Antibody Fv swaps against a nuclear transport factor 2 family protein

The target is a nuclear transport factor 2 family protein from Frankiaceae, or possibly one domain of it: MAVFHSAATAAAGTGTDQLVHRLLAAVGGGNWDELSEILHPEFTITEPRSLPWGGVHIGIGSYITLMTAIVGMFDLDFRTEWLLRQGDRMILRATVTFTDRATGNNVAMPTVELFTISGGLLRASEVYFADTAALLALLPSAG

The starting Fv: VH: EVQLVESGGGLVQPGKSLKLSCEASGFTFSSYRMHWVRQAPGRGLESVAYINPDGSKTKYADAVKGRFTVSRDNAKNLLFLQMNILKSEDTAMYYCARNFQFLDYWGQGTMVTVSS VL: DIQMTQSPSSLPASLGDRVTINCQASQDIYNLFNWYQQKPGKAPKLLIYYYNKLEDGVPSRFSGSGSGRDSSFTISSLESEDIGSYYCQQGLKSPYTFGPGTKLEIK

All structures and binding outcomes here are computed predictions, not measurements. Numbering runs sequentially along each chain. Binder residues carry VH or VL, and residues without a prefix belong to the target.

The site has an acidic patch, D33, E34 and E37, met by VH R33, VH Y50, VH N52, VH K57 and VL Y96. Beside it, VH N99 and VH Q101 hydrogen-bond to the stretch from G28 to N31. VL Y30, VL L32 and VL Y50 cover a largely nonpolar helical surface around W32, I64, T68 and V71. The target's N-terminus and R101 add further contacts.

It is through VH K57R, in CDR-H2, that the binder is first modified, and its predicted affinity rises. Lysine forms a salt bridge with E37, whereas arginine bridges both D33 and E37 and rests against E34. Its broad guanidinium group probably suits the acidic cluster well enough to outweigh the nearby positive charge of R22. This variant becomes the baseline.

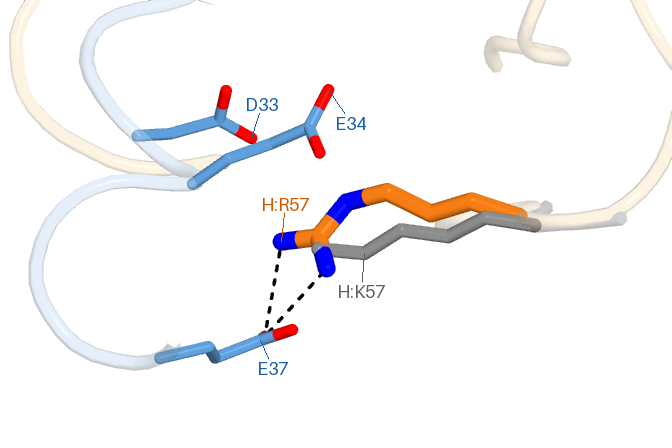
VH K57R beside D33, E34 and E37, with the old side chain gray, the new one orange and target residues blue. Dashes in these pictures mark polar contacts in a single prediction; the text goes by what most predictions agree on, which may be fewer bonds.

Carrying VH F100N, in CDR-H3, the binder is predicted to bind much like the baseline. The phenyl ring lies against M1, while asparagine only grazes the N-terminus, G28 and G29. Hydrogen bonds appear from VH N99 and VL L92 to the backbones of G29 and D33, respectively, and may offset the lost packing. The swap is not kept.

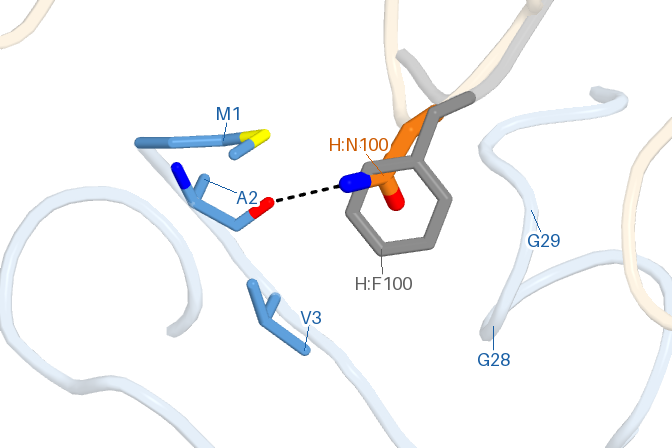
VH F100N with M1, A2, V3, G28 and G29.

If VH R57K/F100N and VL Y96F are engineered in, the target is expected to find the binder a looser partner. Lysine retains only the E37 salt bridge, and VH N100 just brushes G29. Without its hydroxyl, VL F96 in CDR-L3 loses hold of D33. VH Y50 also stops packing on D33, and VL N31 loses its bond to T68. Undoing the arginine could explain the decline by itself, so the hydroxyl's worth is unclear. The baseline stands.

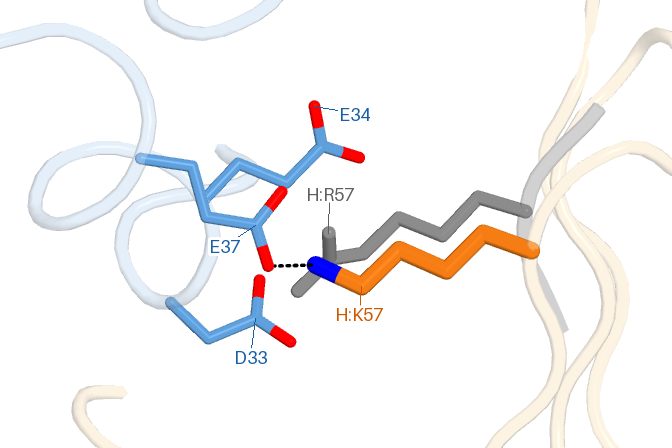
VH R57K with D33, E34 and E37.

In the presence of VH N52H/R57K and VL Y96V, modelled binding appears greatly diminished. Histidine preserves the CDR-H2 hydrogen bond to E34, but D33 loses its contacts with VH positions 33, 50 and 57 and VL position 96. VH K59 picks up a salt bridge to it and VH Q101 meets G30, evidently too little compensation. Collapse of the network around D33 is the likely cause, and the swaps are dropped.

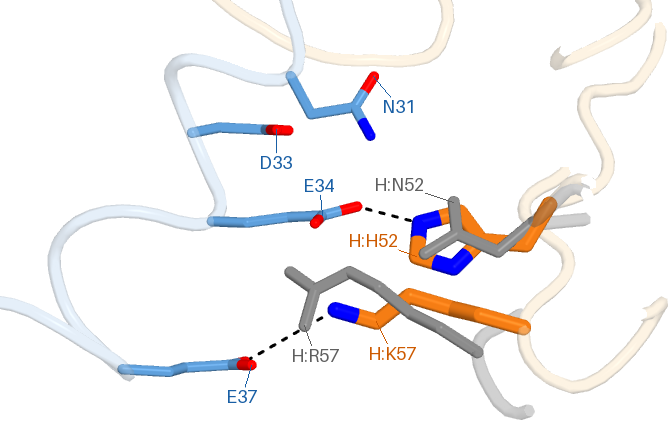
VH N52H/R57K with N31, D33, E34 and E37.

VL L32V, in CDR-L1, leaves predicted binding essentially unchanged. The shorter valine still touches W32 but no longer reaches I64. Meanwhile VL L92 gains a backbone hydrogen bond with D33, and VH R57 is no longer close to R22. The I64 contact seems either dispensable or balanced by these shifts. The baseline keeps its leucine.

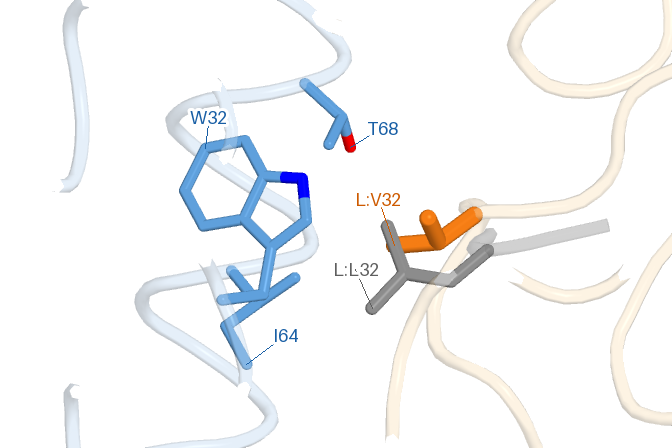
VL L32V with W32, I64 and T68.

The next round modifies the binder through VH N99Q and VL L32V/K53N, and its computed affinity rises. In CDR-H3, the longer glutamine keeps the hydrogen bond to N31 and also reaches the G30 backbone. VL N53, in CDR-L2, sits against G72 as lysine did, but without a positive charge. The valine brings the same contact changes as before. Since it is neutral alone, the gain plausibly comes from the other swaps, though neither is isolated. All three enter the baseline.

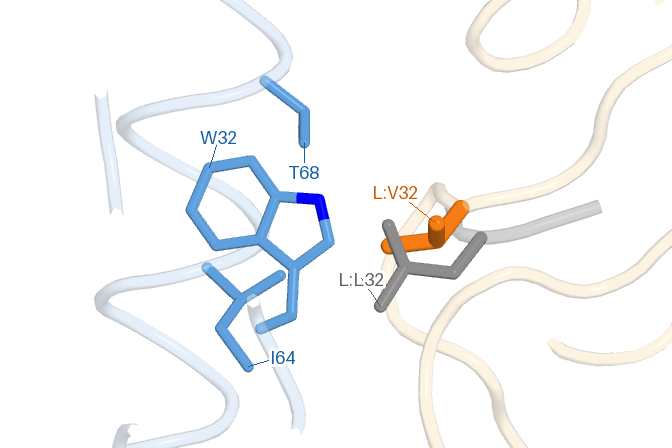
VL L32V, one of this round's swaps, with W32, I64 and T68.

Carrying VH Q99T and VL V32S/Y50L, the binder is predicted to bind far worse than the baseline. The variant cannot be placed reliably on the target, so only the old contacts offer clues. VH Q99 bonds to G30 and N31, and VL V32 touches W32. VL Y50, in CDR-L2, hydrogen-bonds to W32 while lying across W32, T68 and V71. Smaller replacements presumably leave much of this surface unengaged. None is kept.

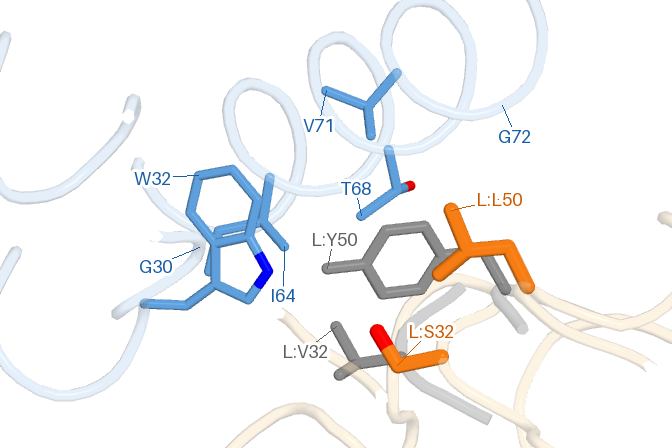
VL V32S/Y50L with W32, I64, T68 and V71.

With VH F100N and VL Y30H/S94T engineered in, the target is expected to find an essentially unchanged partner. Histidine covers G61 and I64 as tyrosine does, suggesting that another ring can serve at this CDR-L1 position. Threonine, in CDR-L3, meets D33 more fully than serine, while asparagine again gives up N-terminal packing. Elsewhere, new contacts with V71 and T65 accompany the loss of VH Y50 packing on D33. The baseline stays.

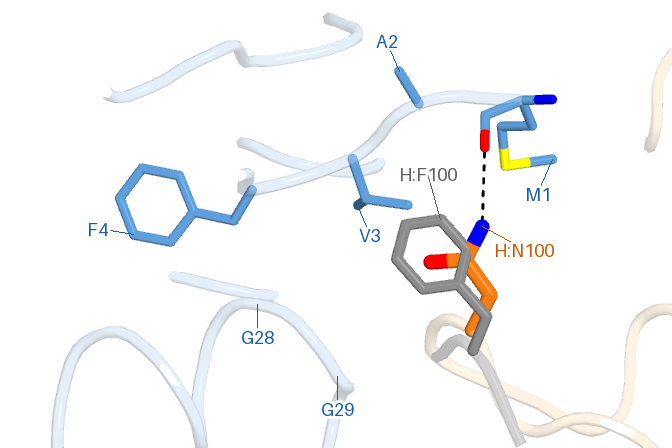
VH F100N with M1 through F4, G28 and G29.

In the presence of VL Y50S/L54R/E55I, all in CDR-L2, predicted binding appears diminished. Serine scarcely reaches T68 and leaves W32 and V71 altogether. The backbone bond from VL position 54 to R101 disappears, as do the faint contacts of VL E55 and the packing of VL N53 on G72. Losing the tyrosine ring is probably the main cost, although it is not tested alone. The swaps are discarded.

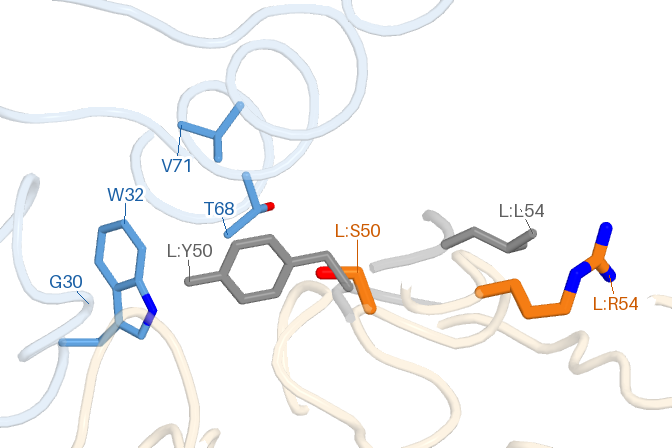
VL Y50S/L54R with G30, W32, T68 and V71.

VH R33N/R57D with VL Y30R sharply weakens predicted binding, and no dependable pose emerges. In the baseline, VH R33 of CDR-H1 bridges D33 and E34, while VH R57 bridges D33 and E37. Removing both positive charges and facing the patch with aspartate would likely turn attraction into repulsion. Arginine may also be a poor substitute for the ring over G61 and I64. The baseline is retained.

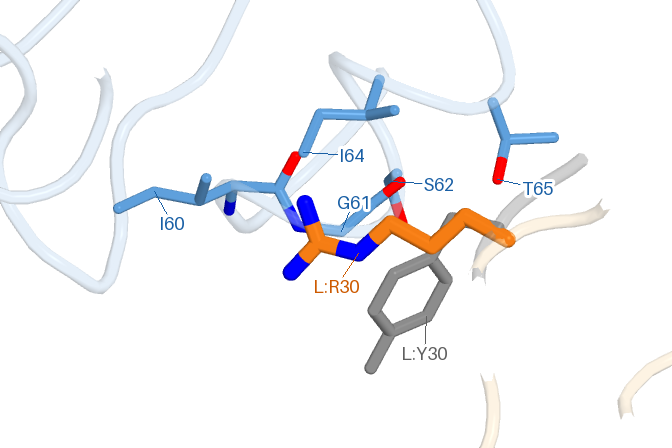
VL Y30R laid onto the earlier design's pose, with I60, G61, S62, I64 and T65.

When the binder is modified through VH Q101N/F102W and VL Y50Q, its predicted affinity falls. In CDR-H3, asparagine keeps the backbone-to-backbone bond with G29 but loses glutamine's bonds to the V27 and G28 backbone, perhaps for lack of reach. Tryptophan finds no lasting contact where phenylalanine met M1. VL Q50 engages T68 but abandons W32 and V71, and VL N53 leaves G72. Any of these losses could contribute, and nothing carries forward.

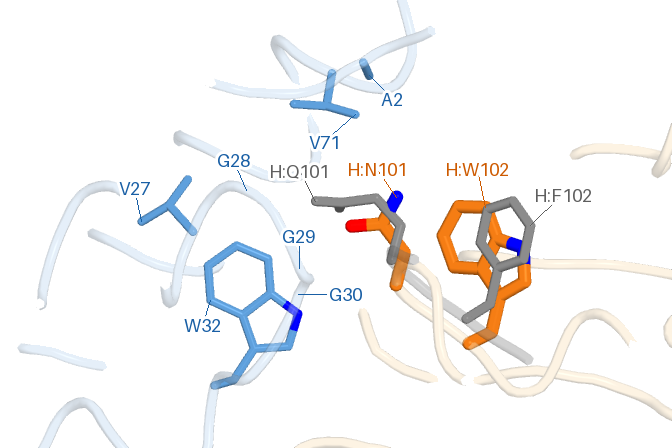
VH Q101N/F102W with A2, V27 through G30, W32 and V71.

Carrying VH R57K and VL V32L/N53R, the binder is computed to bind worse than the baseline. Leucine regains I64, but lysine forfeits the D33 salt bridge. VL R53 bonds to the V71 backbone, yet presses its positive charge against R101, which loses its hydrogen bond from VL Y49. That repulsion may add to the cost of lysine already seen. The baseline stands.

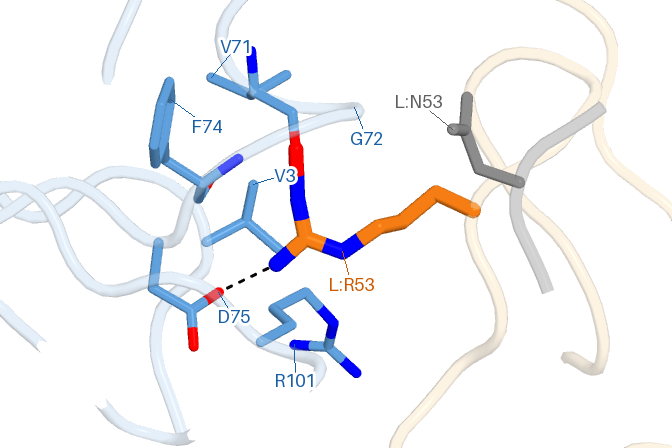
VL N53R with V71, G72, D75 and R101.

If VL E55A/D56Y/G91S is engineered in, the target is predicted to find much the same partner. The CDR-L2 swaps remove faint contacts and the salt bridge from VL D56 to R101, while serine in CDR-L3 only skims G30 and W32. VL L92 gains packing on I64, and VL Y96 loses its hydrogen bond to D33. Neither lost polar interaction seems essential here. The swaps are not adopted.

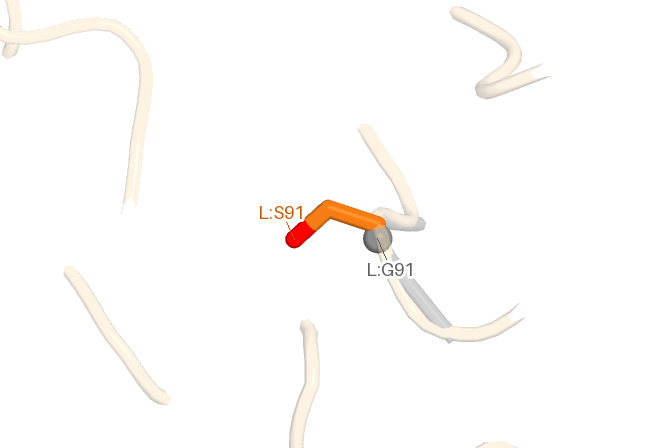
VL G91S, with no target residue close enough to be drawn.

In the presence of VH Q99S/F100Y/Q101S, modelled binding appears greatly diminished. The glutamines' hydrogen bonds along V27 to N31 vanish. Tyrosine settles against G28 and G29, and VH S101 finds G30 and W32, but VH Y50 and VH N52 lose their bonds to D33 and E34. Although VH R57 gains a bridge to E34, the short serines seem unable to hold the glycine-rich stretch as the glutamines do. The set is dropped.

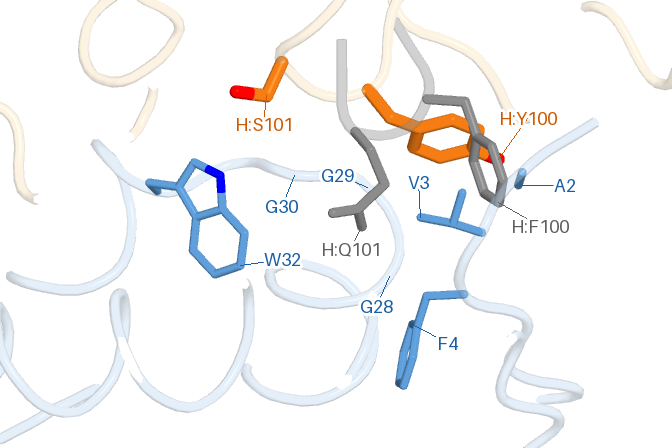
VH F100Y/Q101S with A2 through F4, G28 through G30 and W32.

VH F100N with VL I29L/N31G strengthens predicted binding. In CDR-L1, glycine gives up the asparagine's bonds to T65 and T68, but the backbone of neighboring VL Y30 now bonds to T65. VL position 29 has no stable target contact before or after. VH N100 makes only glancing contacts, VH Q101 gains packing on V71, and VL Y96 loses its bond to D33. Because VH F100N alone is neutral on an earlier baseline, a resettled CDR-L1 is a plausible explanation, though no single swap can take the credit. All three are kept.

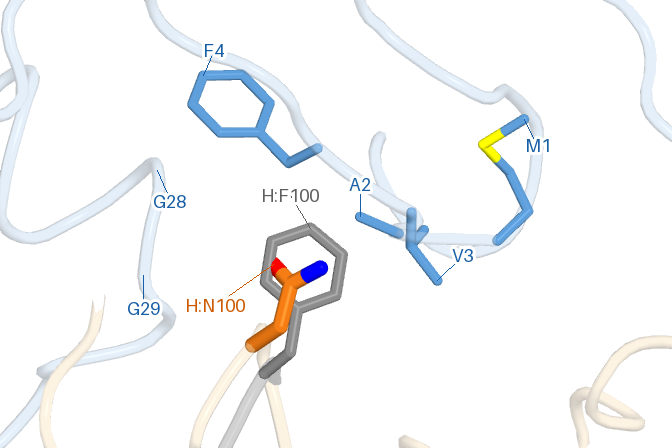
VH F100N, one of this round's swaps, with M1 through F4, G28 and G29.

The best design overall carries VH K57R/N99Q/F100N and VL I29L/N31G/L32V/K53N. It is predicted to bind far better than the start, with a confidently modelled interface.

Its sequence: VH: EVQLVESGGGLVQPGKSLKLSCEASGFTFSSYRMHWVRQAPGRGLESVAYINPDGSRTKYADAVKGRFTVSRDNAKNLLFLQMNILKSEDTAMYYCARQNQFLDYWGQGTMVTVSS VL: DIQMTQSPSSLPASLGDRVTINCQASQDLYGVFNWYQQKPGKAPKLLIYYYNNLEDGVPSRFSGSGSGRDSSFTISSLESEDIGSYYCQQGLKSPYTFGPGTKLEIK

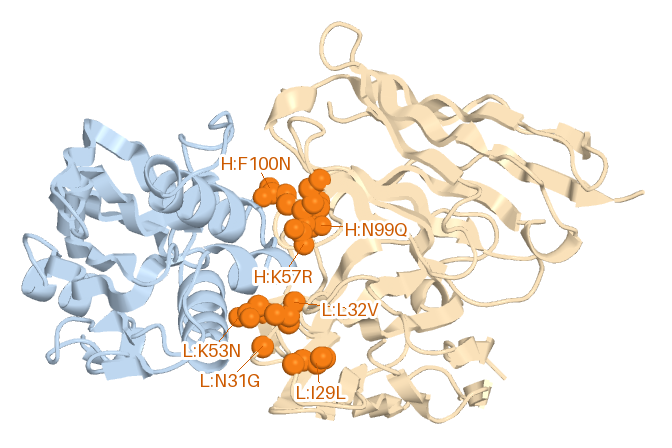
The final complex, target pale blue and binder pale orange, with side chains that differ from the start as orange spheres.

Against this target, the predictions favor arginines at VH 33 and VH 57 facing D33, E34 and E37, supported by hydrogen bonds from VH Y50 and VH N52. They favor glutamines at VH 99 and VH 101, long enough to bond along V27 to N31. On the helical surface they favor tyrosine at VL 50, a ring at VL 30 and an aliphatic residue at VL 32, possibly helped by glycine at VL 31 and a neutral residue at VL 53. VH 100 and VL 56 appear more tolerant. The predictions argue against lysine or an acid at VH 57, added positive charge beside R101, shorter replacements for the CDR-H3 glutamines and loss of the VL Y50 ring, though most of these warnings rest on swaps made in combination.